The binder covers a largely helical surface of a DUF721 domain-containing protein from Acidimicrobiales. Leucines, isoleucines, a methionine and a phenylalanine make much of this surface hydrophobic, while a neighboring strand and loop add polar and charged groups.

Target sequence, possibly one domain of the protein: MTWESSYNKKKQPQKINTLLNSLMHKLAGTSTDEIDQIFENWVSIIGEKLAEYSRPTHIKNNCLYIQVDDSAVAKELQWRNENIIEKINTTLPNTSIKETKIRLKKEN

Starting design, a three-helix minibinder of 77 residues: SYVEEEALRILAEAVELLDPPPNSPYSYLSKRERKSIIRRRLNYIERMMEEEAKIRRRYSFAFTIMDVLIDRIRELL

The two are predicted to dock like this:
């Protein structure tokens, strides 16, 4: 699988994840804890093909932010919005995502 | 990974440059000088992340989070 080794990075040292979480709190006012679980299960939630071109980034006010690589992927995810929310909340029953927001990755 | 740790270290230094404490070596720099250094360091991190993503064909969790942080820092400049 093309992304399998990236998801196995849960074995990374706790120091890097602690600093990431600290900076995320400081600069964006949110935690990496819940998004970590969504990221780990992203292929199961969205499917292999779309997961190759998208990634969940953070959660704020029960809204999941998703970064995508191109506008075709953005449109597909927008069309599936309700199904994605349902899939997240059933796959990760401790989450309470109510909406998504799609951000296209900008080159500058 | 080593690339992730190095990128994060550089990013943490860029965050300090935003508002350095009085005893920081960065406190001697003007605000304009600090912004210039921050922009260069963010550009460097983005190149590191892009090259690593080409090898792996996917951003790691750490790089995904760092990309959010970079966007936020640019907004504060």
């Amino acid at each position: 699988m093309t992304w399998e080794s990236s998801y196995n990075k849960k074995k990374q040292p706790q120091k890097i994840n602690t600093l990431l979480n600290s900076l995320m709190h400081k600069l964006a006012g949110t935690s990496t804890d819940e998004i970590d679980q969504i990221f780990e299960n992203w292929v199961s939630i969205i499917g292999e093909k779309l997961a190759e071109y998208s990634r969940p980034t953070h959660i704020k006010n029960n809204c999941l932010y998703i970064q995508v690589d191109d506008s075709a992927v953005a449109k597909e995810l927008q069309w599936r919005n309700e199904n994605i929310i349902e899939k997240i909340n059933t796959t990760l029953p401790n989450t309470s995502i109510k909406e998504t927001k799609i951000r296209l990755k900008k080159e500058n | 990974s080593y690339v992730e740790e190095e990128a994060l270290r550089i990013l943490a230094e860029a965050v300090e440059l935003l508002d350095p404490p009085p005893n920081s070596p960065y406190s001697y720099l003007s605000k304009r000088e600090r912004k210039s250094i921050i922009r260069r360091r963010l550009n460097y991190i983005e190149r590191m992340m892009e090259e690593e993503a080409k090898i792996r064909r996917r951003y790691s969790f750490a790089f995904t989070i760092m990309d959010v942080l970079i966007d936020r820092i640019r907004e504060l400049l």

All structures and binding effects here are predictions, obtained by evaluating computer-built interfaces rather than by experiment. Each variant is compared with the parent sequence, the best design up to that point.

## Variant 1: L8→Q

Problem: L8, in the binder's first helix, rests against target I16, L19 and L20. What does L8→Q do?

Solution: Predicted binding is much weaker. The binder shifts, its A12 meets L19, and Q8 keeps only L20. A polar amide is probably a poor partner for these aliphatic side chains.

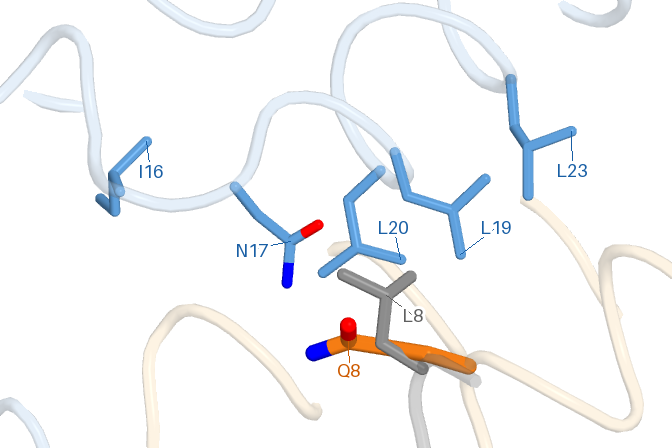
L8→Q with the old side chain in gray, the new one in orange, and target residues, including I16, L19 and L20, in blue. In every panel, a dashed line is a polar contact in that particular model; the description keeps to bonds found in a majority of the models.

## Variant 2: L69→K

Problem: L69, in the binder's third helix, lies against target L23, M24 and L27. How does L69→K fare?

Solution: It is expected to reduce affinity. In a different pose, K69 touches L20 and M24, hydrogen-bonds to N17 and N21, and forms a salt bridge with D36. These polar gains apparently fail to repay the loss of leucine's hydrophobic fit.

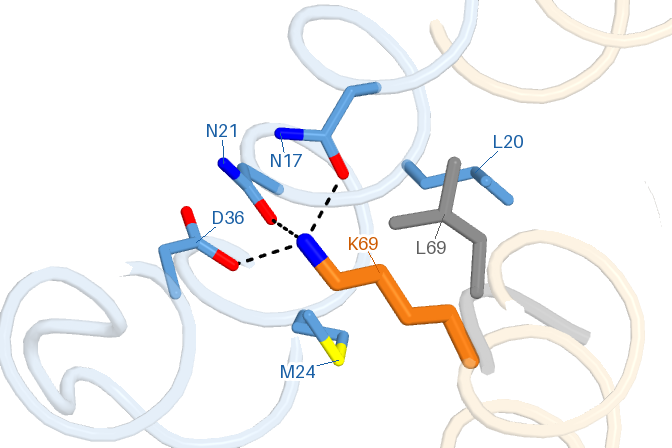
L69→K with target N17, L20, N21, M24 and D36.

## Variant 3: R72→I

Problem: Binder R72, also in the third helix, leans on target L27 and hydrogen-bonds to its backbone. What follows from R72→I?

Solution: The predicted effect is strongly negative, and the binder cannot be placed reliably. Isoleucine's side chain cannot donate a hydrogen bond, so an anchor is probably lost.

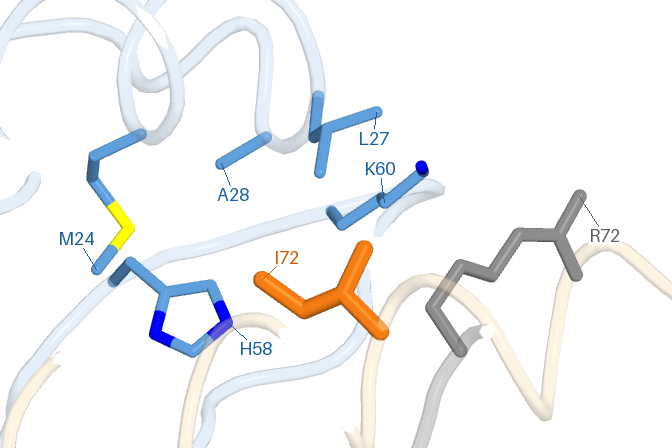
R72→I near target M24, L27, A28 and H58.

## Variant 4: V68→A

Problem: Binder V68 sits between target M24 on a helix and T57 and H58 on a strand. What happens with V68→A?

Solution: The variant is predicted to bind far more weakly. Alanine reaches only T57, which suggests that valine's branches fill the space between helix and strand.

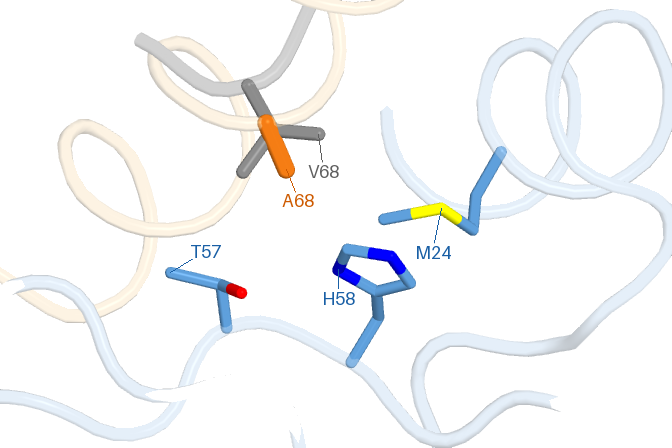
V68→A with target M24, T57 and H58.

## Variant 5: L69→Y

Problem: The parent sequence still has L69 against target L23, M24 and L27. What does the aromatic replacement L69→Y do?

Solution: It is predicted to be very harmful, and no dependable binding arrangement emerges. The rigid, hydroxyl-tipped ring may not fit where leucine does.

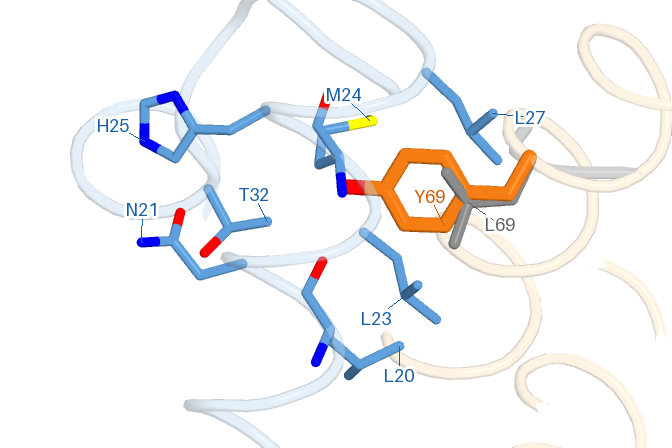
L69→Y near target L23, M24 and L27.

## Variant 6: R58→Y and L69→E

Problem: R58, in a binder loop, grazes target F39 and A51, while L69 contacts L23, M24 and L27. How do R58→Y and L69→E fare together?

Solution: Predicted binding is far weaker, with the binder's position uncertain. A carboxylate among hydrophobic residues is a plausible cause, but the two replacements cannot be judged separately.

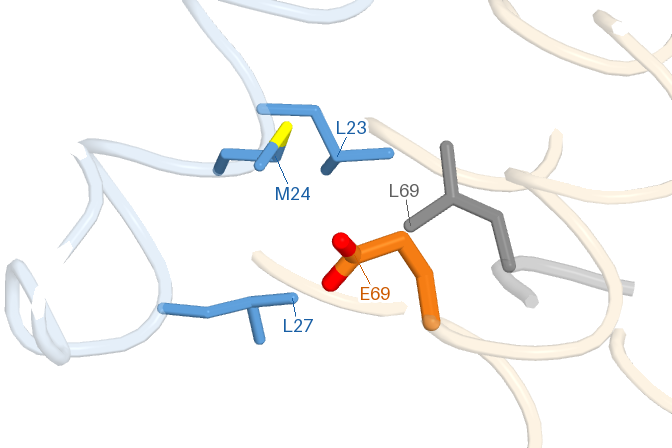
L69→E beside target L23, M24 and L27.

## Variant 7: A62→G

Problem: A62, in the binder's third helix, only brushes target I16 and L20. What is the effect of A62→G?

Solution: It is expected to reduce affinity greatly, and no trustworthy pose results. Such light contacts hardly explain this. Glycine's flexibility may destabilize the helix that carries much of the interface.

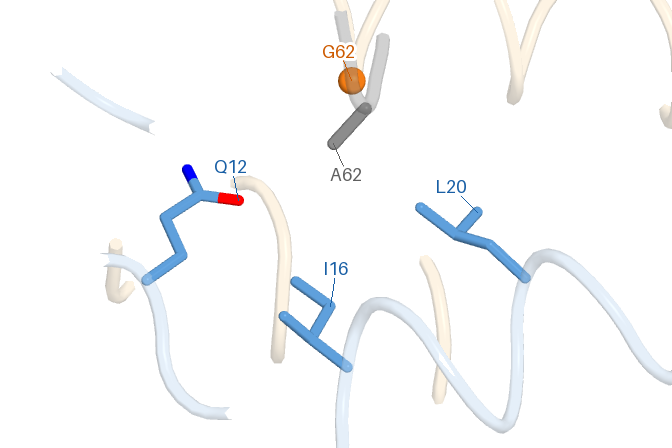
A62→G near target Q12, I16 and L20.

## Variant 8: L69→W

Problem: L69→W puts the largest aromatic side chain where the binder's leucine meets target L23, M24 and L27. What happens?

Solution: The predicted effect is strongly negative, with no reliable placement. Taken with lysine, tyrosine and glutamate, this suggests that the site needs a side chain both nonpolar and modest in size.

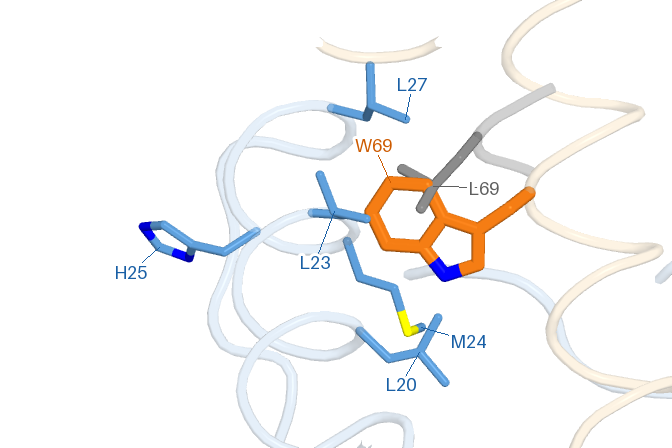
L69→W with target L20, L23, M24 and L27.

## Variant 9: L18→V and Y59→R

Problem: L18, in the binder's first helix, skims target L27, and its loop residue Y59 lightly touches F39, R55 and K105. What do L18→V and Y59→R do?

Solution: The pair is predicted to bind much more weakly, and its pose is unresolved. Arginine may be repelled by R55 and K105, and valine suits helices less well than leucine, but neither is tested alone.

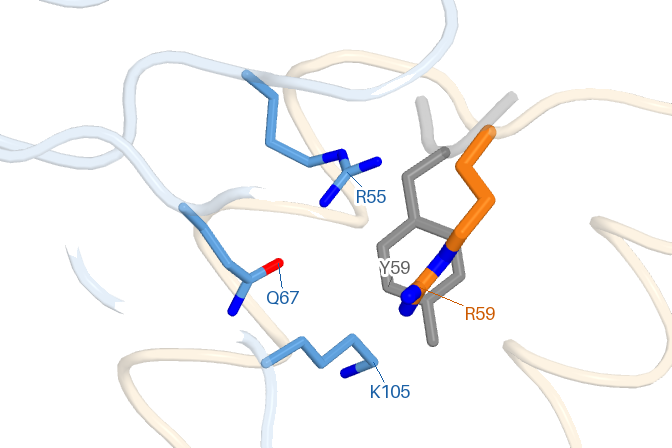
Y59→R near target R55, Q67 and K105.

## Variant 10: T64→F

Problem: T64, in the binder's third helix, nestles against target F39, R55 and T57. How does T64→F change things?

Solution: Predicted binding is much weaker. The ring touches target W3 and F39 but loses R55 and T57, and the binder shifts. Binder E75 gains a salt bridge with R103, while R72 comes near the like-charged K60. Phenylalanine seems too bulky for the original arrangement.

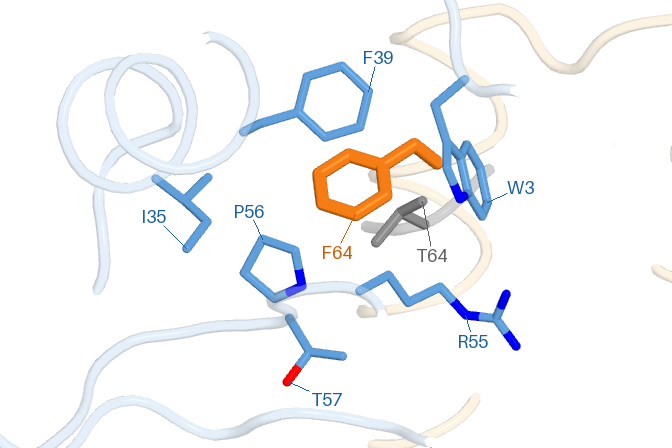
T64→F with target W3, F39, R55 and T57.

## Variant 11: A12→E and E50→D

Problem: A12, in the binder's first helix, grazes target L19, and E50, in the second, has no lasting target contact. What comes of A12→E with E50→D?

Solution: The pair is expected to enhance affinity and becomes the parent sequence. D50 forms a salt bridge with target K105 and a hydrogen bond with N108, while E12 still only grazes L19. Binder E5 gains I16, and M66 gains L20 as L8 loses it. The shorter acid may position its charge better, though its contribution is not isolated.

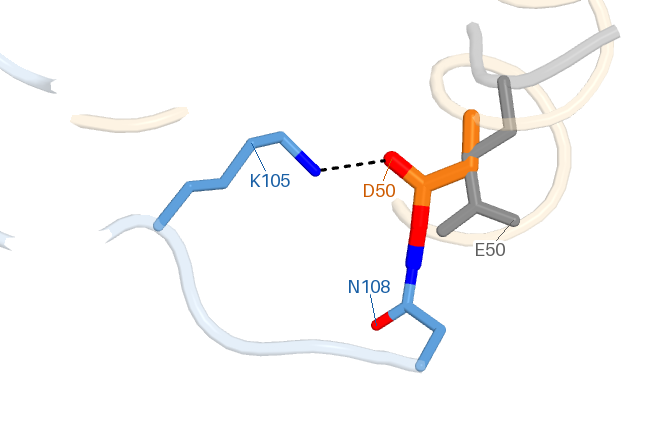
E50→D with target K105 and N108.

## Variant 12: R72→F and L76→K

Problem: Binder R72 hydrogen-bonds to the backbone of target L27, and L76, near the binder's end, just brushes that residue. What do R72→F and L76→K do together?

Solution: They are predicted to be very harmful. F72 touches M24, A28 and H58, and K76 lies against L27. The missing backbone bond may matter, but either replacement could contribute.

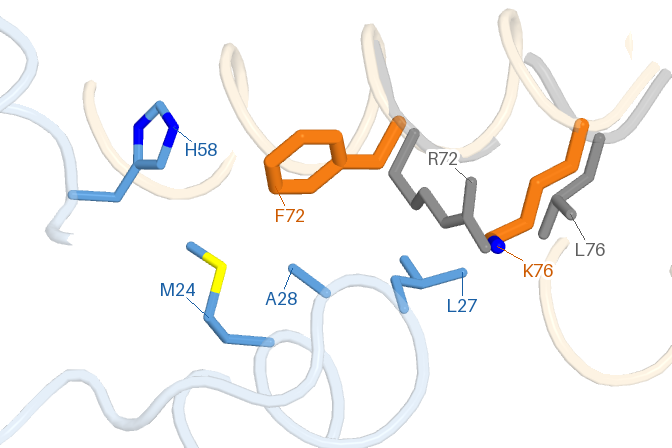
R72→F and L76→K with target M24, L27, A28 and H58.

## Variant 13: D67→L

Problem: In the current parent sequence, third-helix residue D67 hydrogen-bonds to target Q67. What is the effect of D67→L?

Solution: The variant is predicted to bind more tightly and is carried forward. L67 rests against target K105, binder E46 gains a salt bridge with that lysine, and binder F61 reaches T32. Leucine may suit the hydrocarbon stem of K105, and it favors a helix more than aspartate does.

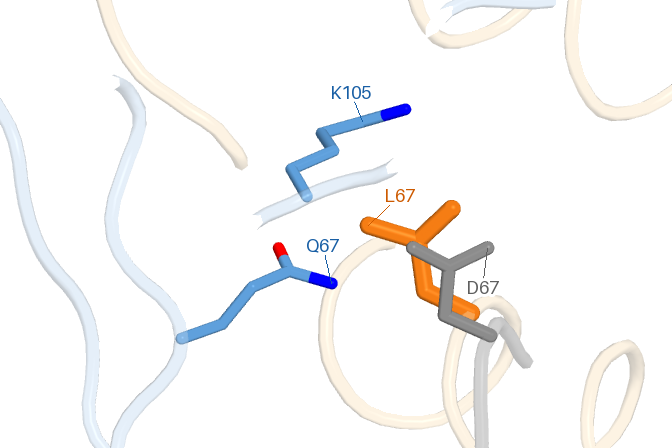
D67→L with target Q67 and K105.

## Variant 14: K54→R

Problem: K54, in the binder's second helix, makes no persistent contact with the target. What does K54→R do?

Solution: It is predicted to be harmless but no real help, so the parent sequence stands. Arginine keeps the charge and likewise finds no steady partner.

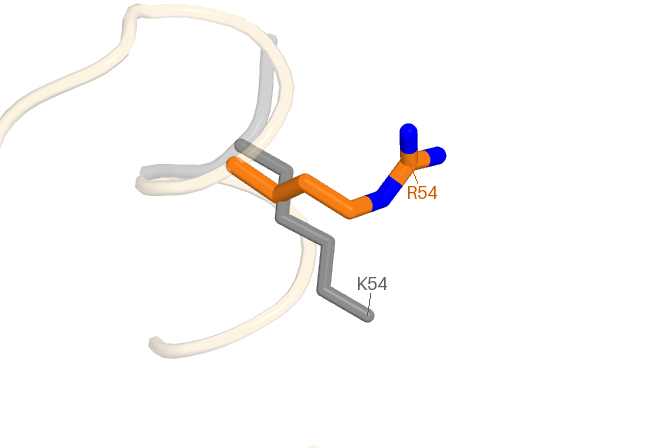
K54→R, with no target residue close enough to draw.

## Variant 15: R72→F

Problem: Binder R72 still holds target L27 through side-chain contact and a backbone hydrogen bond. How does R72→F fare alone?

Solution: It is expected to reduce affinity. F72 touches A28 and H58, and binder V15 gains K26, but the hold on L27 is gone. As with isoleucine, hydrophobic surface apparently cannot replace arginine's hydrogen bond. The drop is smaller than in variant 12, though the parent sequence differs, so L76→K cannot be assigned the difference.

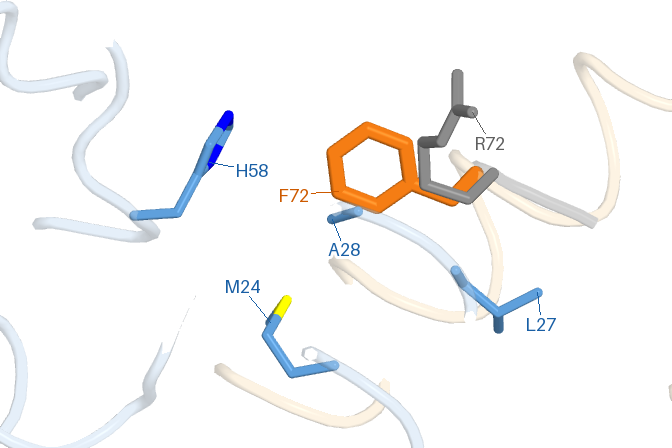
R72→F with target M24, L27, A28 and H58.

## Variant 16: S27→Y

Problem: S27 lies in a binder loop without steady target contact. What happens with S27→Y?

Solution: Predicted binding is about the same, and the replacement is not kept. Tyrosine makes no lasting contact either, probably because it is too far from the target.

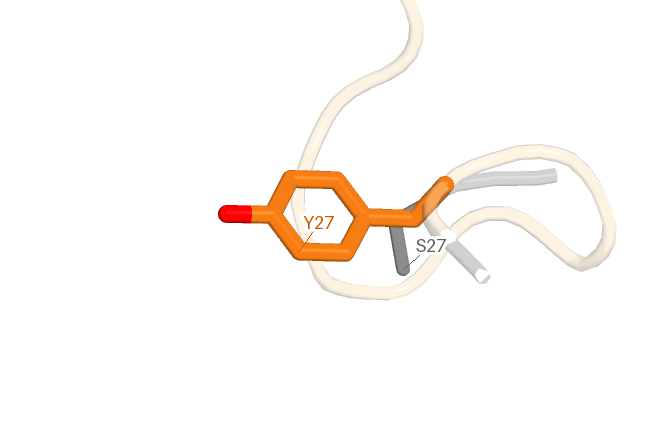
S27→Y, with no target residue within drawing range.

## Variant 17: M49→L

Problem: M49, in the binder's second helix, has no stable target contact. What does M49→L do?

Solution: The predicted effect is positive, and the replacement is kept. L49 also lacks a steady target partner. Elsewhere, binder L11 gains L23 and V15 gains K26, while the E46 salt bridge to K105, F61's contact with T32 and T64's with R55 disappear. These contacts do not clearly explain the gain; leucine may subtly adjust how the binder's helices sit together.

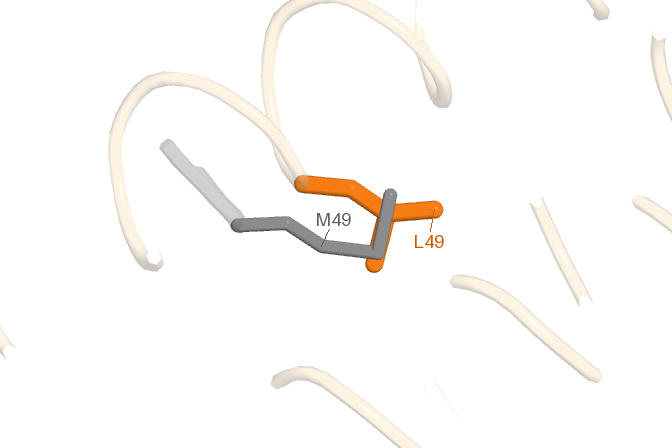
M49→L, with no target residue near enough to show.

## What this target wants

The best design combines A12→E, M49→L, E50→D and D67→L. It is predicted to bind far more tightly than the starting design, and its modelled interface is confident.

Final sequence: SYVEEEALRILEEAVELLDPPPNSPYSYLSKRERKSIIRRRLNYIERMLDEEAKIRRRYSFAFTIMLVLIDRIRELL

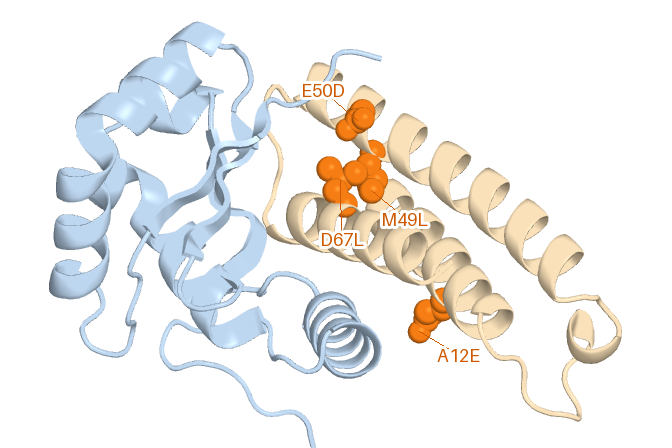
The final complex, with the target in pale blue, the binder in pale orange and the side chains that differ from the start as orange spheres.

The predictions favor a closely fitted hydrophobic face. On the binder's first helix, L8 covers target I16 and L19, while L11 and V15 meet L23. On the third, F61 lies against I35, D36 and F39, I65 against L20, M24 and T32, and I73 against L27, though these three are never varied. Size appears critical nearby: compact threonine at 64, valine at 68 to span M24, T57 and H58, and leucine at 69 against L23 and M24.

At the edges, the predictions favor arginine at 72 for the backbone of target L27. Around target K105 they favor leucine at 67, although its contact is no longer evident in the final model, and aspartate at 50, tested only alongside E12. Leucine at 49 appears to help indirectly.

They disfavor a polar residue at 8, charge at 69, aromatic bulk at 64 or 69, alanine at 68, glycine at 62 and purely hydrophobic side chains at 72. New contacts alone are a poor guide, since several variants gain them and are still predicted to bind more weakly.